Scientist: How does a nanobody grip a site where greasy helical side chains lie beside charged and polar ones? The target is a RelE/ParE family toxin from a type II toxin-antitoxin system in Weeksellaceae.

Target sequence: MVEKIIWTTQAKNELFDILDYWKNRNKSTIYSQKLFQLIQNQINLIILFPEIGRKTNFEDVRVKIIKEYLLFYEVKDSNLYILTIKSSKQNPNKFRIK

Starting nanobody, numbered sequentially: QVQLQESGGGLVQAGGSLTLSCAVSGLTFSRSAMGWFRQAPGKEREFVAAISSNGGKTYYTDSVKGRFTISRDNAKNTVFLQMNSLKPEDTAVYYCAARESILRGGKRVPESYAYWGQGTQVTVSS

The predicted pose of the binder on its target:
Amino acid sequence: MVEKIIWTTQAKNELFDILDYWKNRNKSTIYSQKLFQLIQNQINLIILFPEIGRKTNFEDVRVKIIKEYLLFYEVKDSNLYILTIKSSKQNPNKFRIK
Amino acid sequence: QVQLQESGGGLVQAGGSLTLSCAVSGLTFSRSAMGWFRQAPGKEREFVAAISSNGGKTYYTDSVKGRFTISRDNAKNTVFLQMNSLKPEDTAVYYCAARESILRGGKRVPESYAYWGQGTQVTVSS
């Protein structure tokens, strides 16, 4: 049951950095806009079926792979929390998943 | 009270087609999002497809896009998965899932949990 989508400060900053990285790398917002819409579409699916993400070692925290990114989320008290977004190419030990 | 009954699974050769059905009772189907998940031996259950309660939005995992179609018939309380161009990697137990929306404080919100069927086996031989 999801009434609100709550982005942590960390996740907001990570999303902004990801979108800004691609804008600067490509000298265009085209891919950043497509990636943002893909992330939003996956969030809408998570609202319908939070179970689409894999379980992690953290209680109630799940992860969904979106392109090269890992979206960590949790449903608690009727809220969908977007906890953090990590690149799959970053050090995997920086955020525990076991 | 709530029952989800999958049917239509079976053995089919690669390149073939199957249509899965899931009949739903004990909930308000027209207010429920419906989904199909699958689990191959030794693997975690994975998402296949979902459809919103009014049928206006559909979602697919990348590996089935263009081959599978989810649909619903609210008059028959049934969700379908049309599977075309089947591949051996589509072999799995396929599960139907439902998540009903309810009114809380004048707003329609999804239930805290989903209901699941028992599953139907799909085997695709090469």

Colleague: It must cover the hydrophobic surface without leaving polar groups unpartnered. All structures and binding outcomes here are predictions, with no affinity measurements behind them.

Scientist: The first swap in the nanobody is serine 53 to tryptophan, in CDR2, where the serine has no steady contact.

Colleague: The modelled interface improves. Trp53 reaches the target's Leu48, probably burying more hydrophobic surface, although the binder's Glu44 loses its salt bridge to target Arg54. This becomes the baseline.

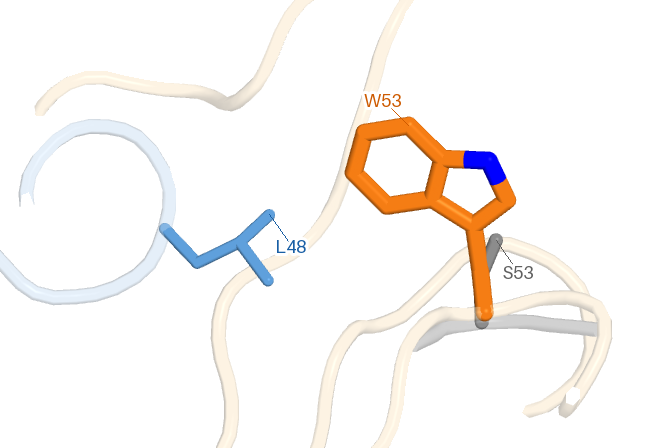
Serine 53 to tryptophan beside target Leu48, with old side chains gray, new ones orange and target residues blue. Only one of the repeated predictions is pictured each time, with dashes for its possible hydrogen bonds; the text goes by what most predictions agree on, which may be fewer bonds.

Scientist: Next come tryptophan 53 to proline, and alanine 97 to leucine in CDR3, where the alanine grazes target Phe49.

Colleague: Predicted binding is reduced. Leu97 meets Phe49, but the binder's Phe37 loses it, and Pro53 makes no lasting contact. Giving up the tryptophan may be the cost, so the baseline stands.

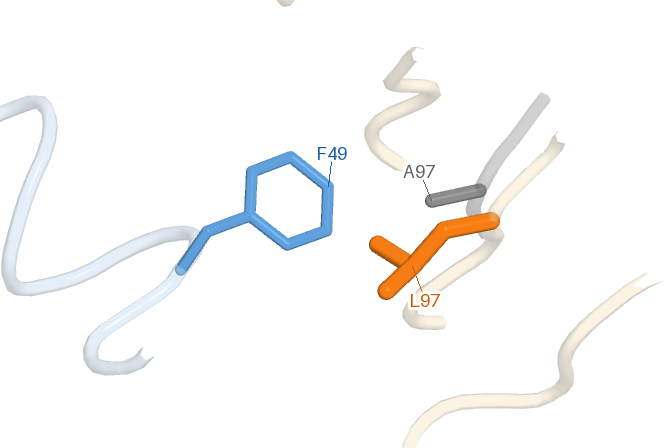
Alanine 97 to leucine, with target Phe49.

Scientist: What about tyrosine 59 to phenylalanine, glutamate 111 to glycine and alanine 114 to leucine? The tyrosine lies against target Asn44, Leu45 and Leu48; the others skim Met1 and Glu51, respectively.

Colleague: Predicted affinity is higher, and all three carry forward. Phe59 adds target Asn41, while Leu114 in CDR3 rests against Phe49 and Glu51. Leucine's longer reach plausibly helps, though the swaps share the credit.

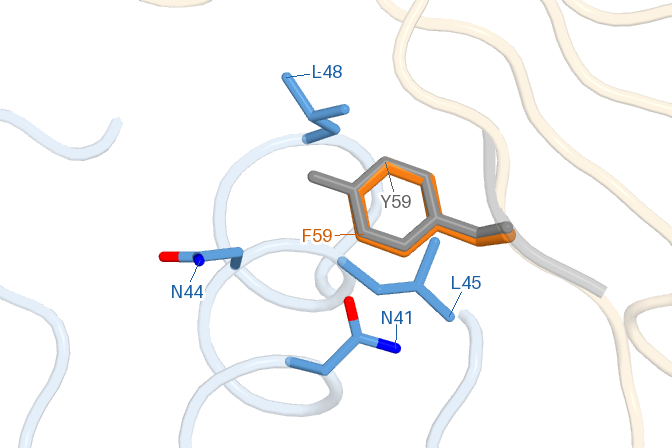
Tyrosine 59 to phenylalanine, with target Asn41, Asn44, Leu45 and Leu48.

Scientist: Now take glycine 111 to aspartate and serine 112 to lysine, both marginal neighbours of target Met1, plus leucine 114 to valine.

Colleague: The modelled interface deteriorates sharply. Neither new charge finds a steady partner, Val114 keeps only target Phe49, and the binder's Arg99 loses its salt bridge to Glu51. Valine may be too short to support that region.

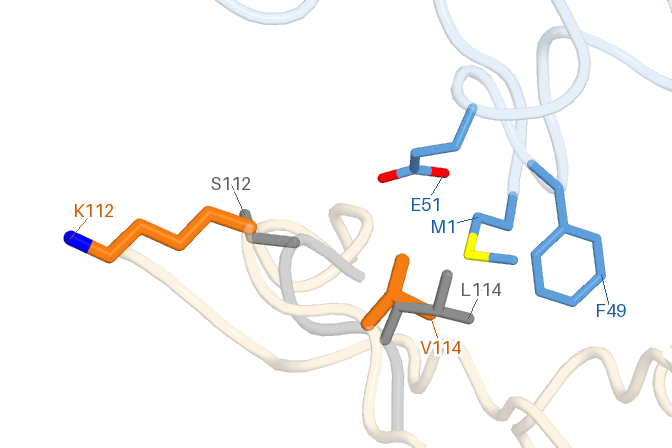
Leucine 114 to valine and serine 112 to lysine, with target Met1, Phe49 and Glu51.

Scientist: Consider glycine 35 to valine in CDR1, with arginine 99 to lysine and isoleucine 102 to tryptophan in CDR3. The glycine grazes target Phe49 and the isoleucine touches Met1. The arginine pairs with Glu51 and hydrogen-bonds to the Leu48 backbone.

Colleague: Together they are predicted to be very damaging. Val35 reaches Phe49 and Lys99 keeps both polar links, but Trp102 leaves Met1 and the binder's Phe37 leaves Phe49. The contacts don't identify a single culprit.

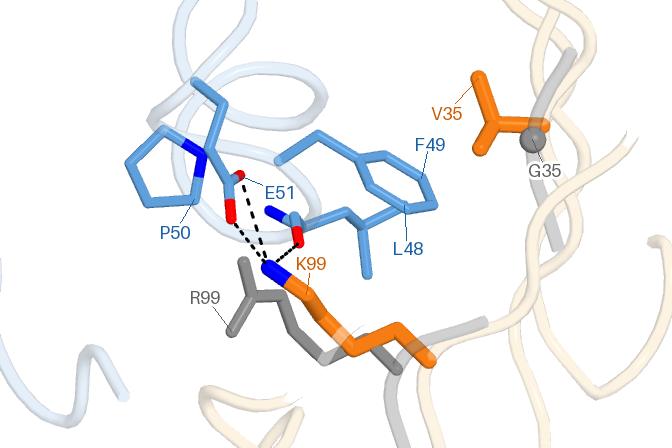
Arginine 99 to lysine and glycine 35 to valine, with target Leu48, Phe49, Pro50 and Glu51.

Scientist: Suppose arginine 99 to lysine comes with phenylalanine 59 to leucine and leucine 114 to tyrosine, altering contacts from target Asn41 through Glu51.

Colleague: Predicted affinity is far lower, and no reliable binding arrangement emerges. Disturbing three contact points at once may simply be too much.

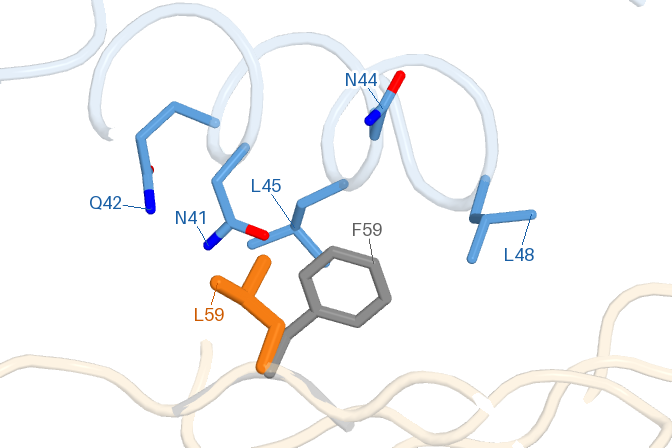
Phenylalanine 59 to leucine, overlaid on the earlier pose, with target Asn41, Gln42, Asn44, Leu45 and Leu48.

Scientist: And alanine 33 to valine, phenylalanine 59 to alanine and valine 109 to isoleucine? Ala33 in CDR1 touches target Leu48 and Phe49, Phe59 spans the helix, and Val109 touches Met1.

Colleague: That step is expected to hurt badly. Val33 and Ile109 keep those partners, but Ala59 retains only Leu45, and the binder's Phe37 and Phe47 lose target Ile52 and Leu45, respectively. Removing the broad ring is a likely cause.

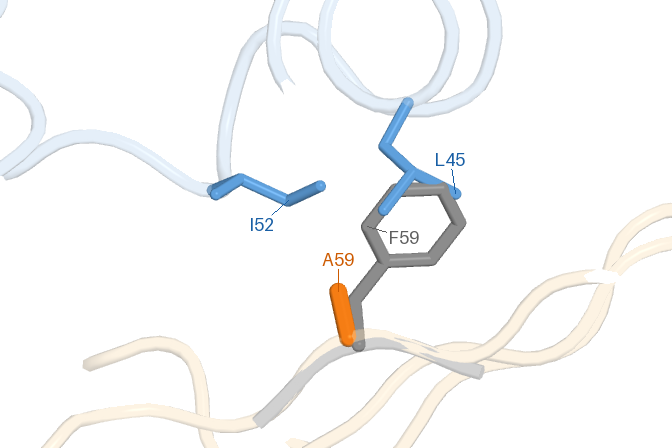
Phenylalanine 59 to alanine, with the old binder overlaid on the new pose, beside target Leu45 and Ile52.

Scientist: Then there is serine 52 to aspartate, at the fringe of target Leu48, with phenylalanine 59 to tyrosine over that same helix.

Colleague: Predicted binding is improved, and both join the baseline. The contacts stay the same, so they don't explain the gain. The hydroxyl might suit the target's nearby asparagines, but Asp52 could equally matter.

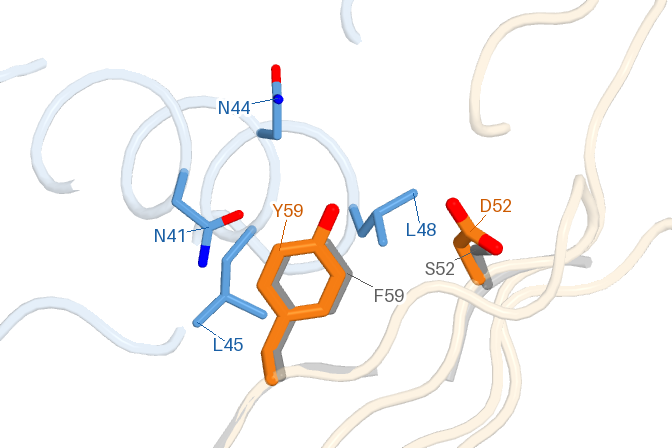
Phenylalanine 59 to tyrosine and serine 52 to aspartate, with target Asn41, Asn44, Leu45 and Leu48.

Scientist: What does arginine 99 to isoleucine do alone, where the arginine holds target Glu51 and the Leu48 backbone?

Colleague: It is predicted to be severely damaging, leaving no trustworthy pose. Isoleucine's side chain offers neither charge nor hydrogen-bond donors, which suggests the arginine anchors the interface.

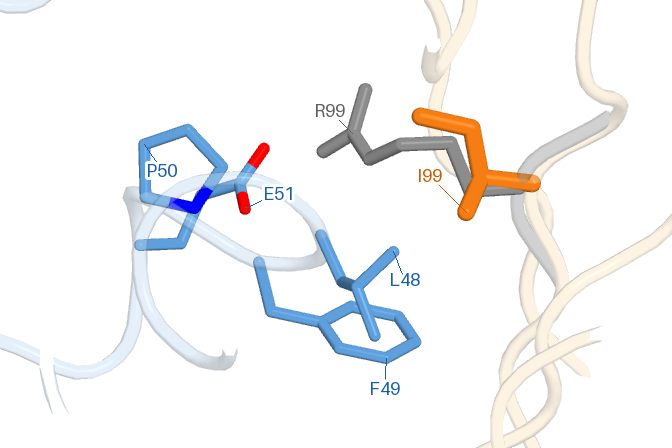
Arginine 99 to isoleucine, overlaid on the earlier pose, with target Leu48, Phe49, Pro50 and Glu51.

Scientist: And leucine 114 to isoleucine alone, against target Phe49 and Glu51?

Colleague: Predicted affinity is lower, although both contacts persist. Isoleucine is the same size but branches nearer the backbone, so shape probably matters here.

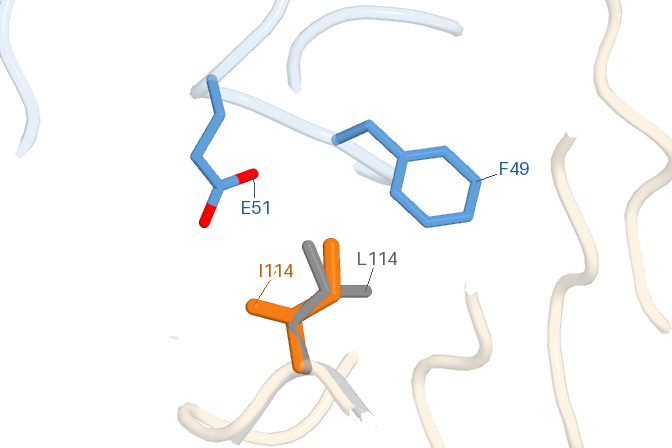
Leucine 114 to isoleucine, with target Phe49 and Glu51.

Scientist: Take tyrosine 59 to phenylalanine again, with isoleucine 102 to valine at target Met1, and arginine 108 to tryptophan, where the arginine has no steady partner.

Colleague: Predicted binding is essentially unchanged, so the baseline stays. Phe59 covers the same residues, Val102 only brushes Met1, Trp108 finds no partner, and Trp53 slips off target Leu48. Either ring seems workable at 59.

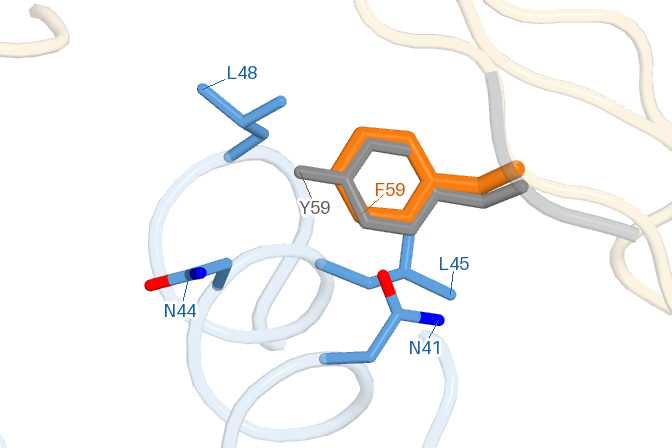
Tyrosine 59 to phenylalanine, with target Asn41, Asn44, Leu45 and Leu48.

Scientist: What if isoleucine 102 to valine accompanies glycine 35 to isoleucine and asparagine 54 to isoleucine? Gly35 hardly reaches target Phe49, and Asn54 in CDR2 contacts nothing steadily.

Colleague: This is expected to help, and all three are kept. Ile35 and Arg99 now press against Phe49, Val102 holds Met1, and Ile54 stays clear. The binder's Phe37 gives up Phe49, and Tyr59 loses target Asn44 and Leu48. Filling the space beside Phe49 may outweigh that, though Val35 made the same contact in a poorer combination.

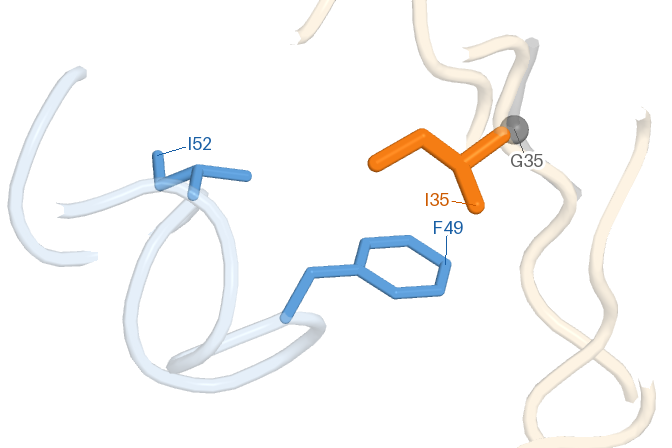
Glycine 35 to isoleucine, with target Phe49 and Ile52.

Scientist: How about arginine 99 to tryptophan, at the link to target Leu48, Phe49 and Glu51, with glycine 111 to proline near Met1?

Colleague: Predicted binding is greatly reduced, with no dependable pose. Tryptophan cannot form the salt bridge, and proline may also constrain the loop.

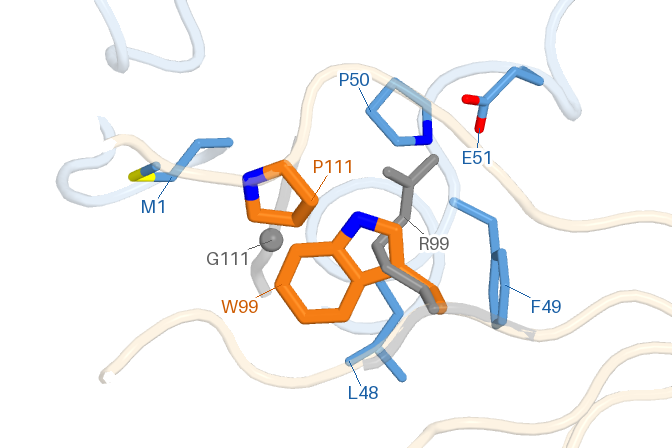
Arginine 99 to tryptophan and glycine 111 to proline, overlaid on the earlier pose, with target Met1, Leu48, Phe49, Pro50 and Glu51.

Scientist: Now consider alanine 33 to proline, valine 109 to isoleucine and leucine 114 to isoleucine. The old residues touch the target's Leu48 and Phe49, Met1 and Glu3, and Phe49 and Glu51, respectively.

Colleague: The modelled interface deteriorates. Pro33 and Ile109 keep their partners, but Ile114 loses Glu51 and the binder's Ala50 loses Phe49. Since Ile114 is unfavorable alone, it may explain this.

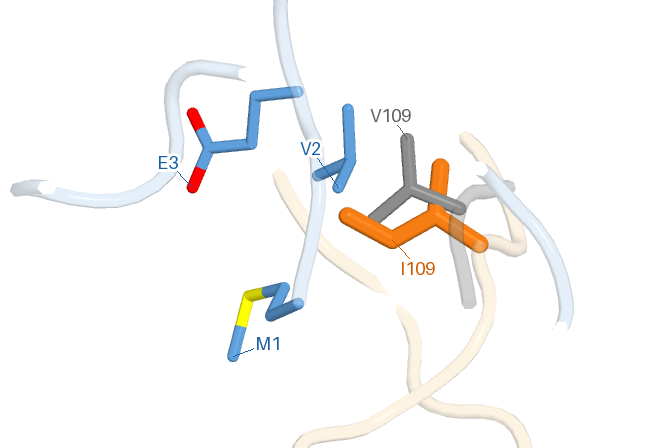
Valine 109 to isoleucine, with target Met1, Val2 and Glu3.

Scientist: What about isoleucine 35 to glycine, lysine 57 to threonine and serine 112 to aspartate? Ile35 leans on target Phe49, Lys57 in CDR2 hydrogen-bonds to Asn41, and Ser112 skims Met1.

Colleague: They are expected to hurt. Asp112 gains a hydrogen bond to the Met1 backbone, but Thr57 loses Asn41 and Gly35 scarcely reaches Phe49. Those losses apparently outweigh the gains.

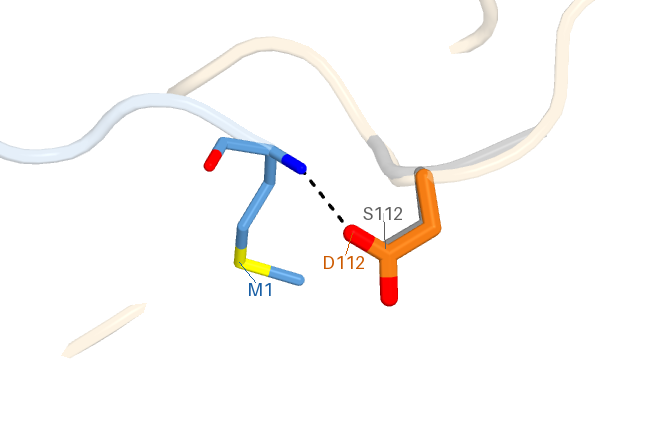
Serine 112 to aspartate, with target Met1.

Scientist: And arginine 104 to tyrosine, proline 110 to leucine and serine 112 to arginine, all in CDR3? Arg104 touches target Met1 and pairs with Glu3, Pro110 meets Ile47 and Leu48, and Ser112 borders Met1.

Colleague: Predicted affinity is much lower. Leu110 keeps its partners and Arg112 stays peripheral, but Tyr104 loses both contacts, while Val102 and Val109 lose Met1 and Glu3, respectively. The grip on the target's N-terminus seems to loosen.

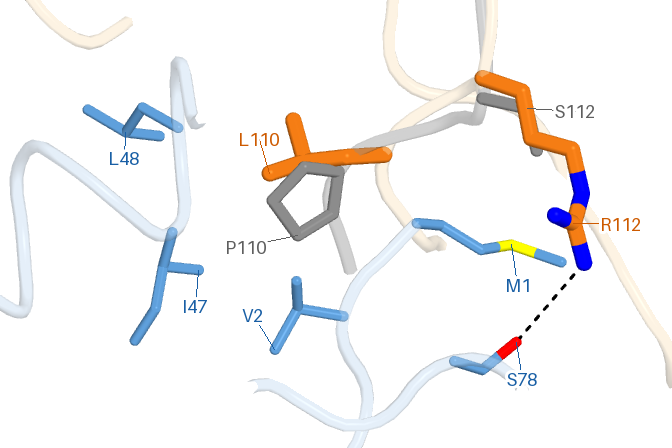
Proline 110 to leucine and serine 112 to arginine, with target Met1, Val2, Ile47, Leu48 and Ser78.

Scientist: Which design comes out best?

Colleague: The baseline from step twelve, carrying Ile35, Asp52, Trp53, Ile54, Val102, Gly111 and Leu114. Its interface is confidently modelled, and predicted binding is greatly improved over the start.

Final sequence: QVQLQESGGGLVQAGGSLTLSCAVSGLTFSRSAMIWFRQAPGKEREFVAAIDWIGGKTYYTDSVKGRFTISRDNAKNTVFLQMNSLKPEDTAVYYCAARESVLRGGKRVPGSYLYWGQGTQVTVSS

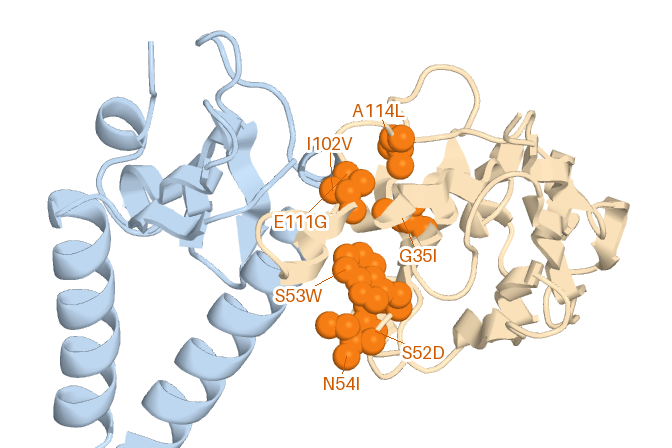
The final complex, with the target pale blue, the binder pale orange and side chains that differ from the start as orange spheres.

Scientist: So what does this target want?

Colleague: The predictions favor hydrophobic cover for its Leu45, Leu48, Phe49 and Ile52, supplied by the binder's Ala33, Ile35, Trp53, Leu114, an aromatic ring at 59, and framework Phe37 and Phe47. They favor arginine at 99, linking target Glu51 and the Leu48 backbone. At the edges, the best design pairs Lys57 with target Asn41 and Arg104 with Glu3, while Val102 and Val109 cover Met1.

The clearest things to avoid, by these predictions, are isoleucine at 99 or 114, each unfavorable alone. Other replacements at 99, non-aromatic residues at 59 and losing the edge contacts also look risky, though that evidence comes only from combined swaps.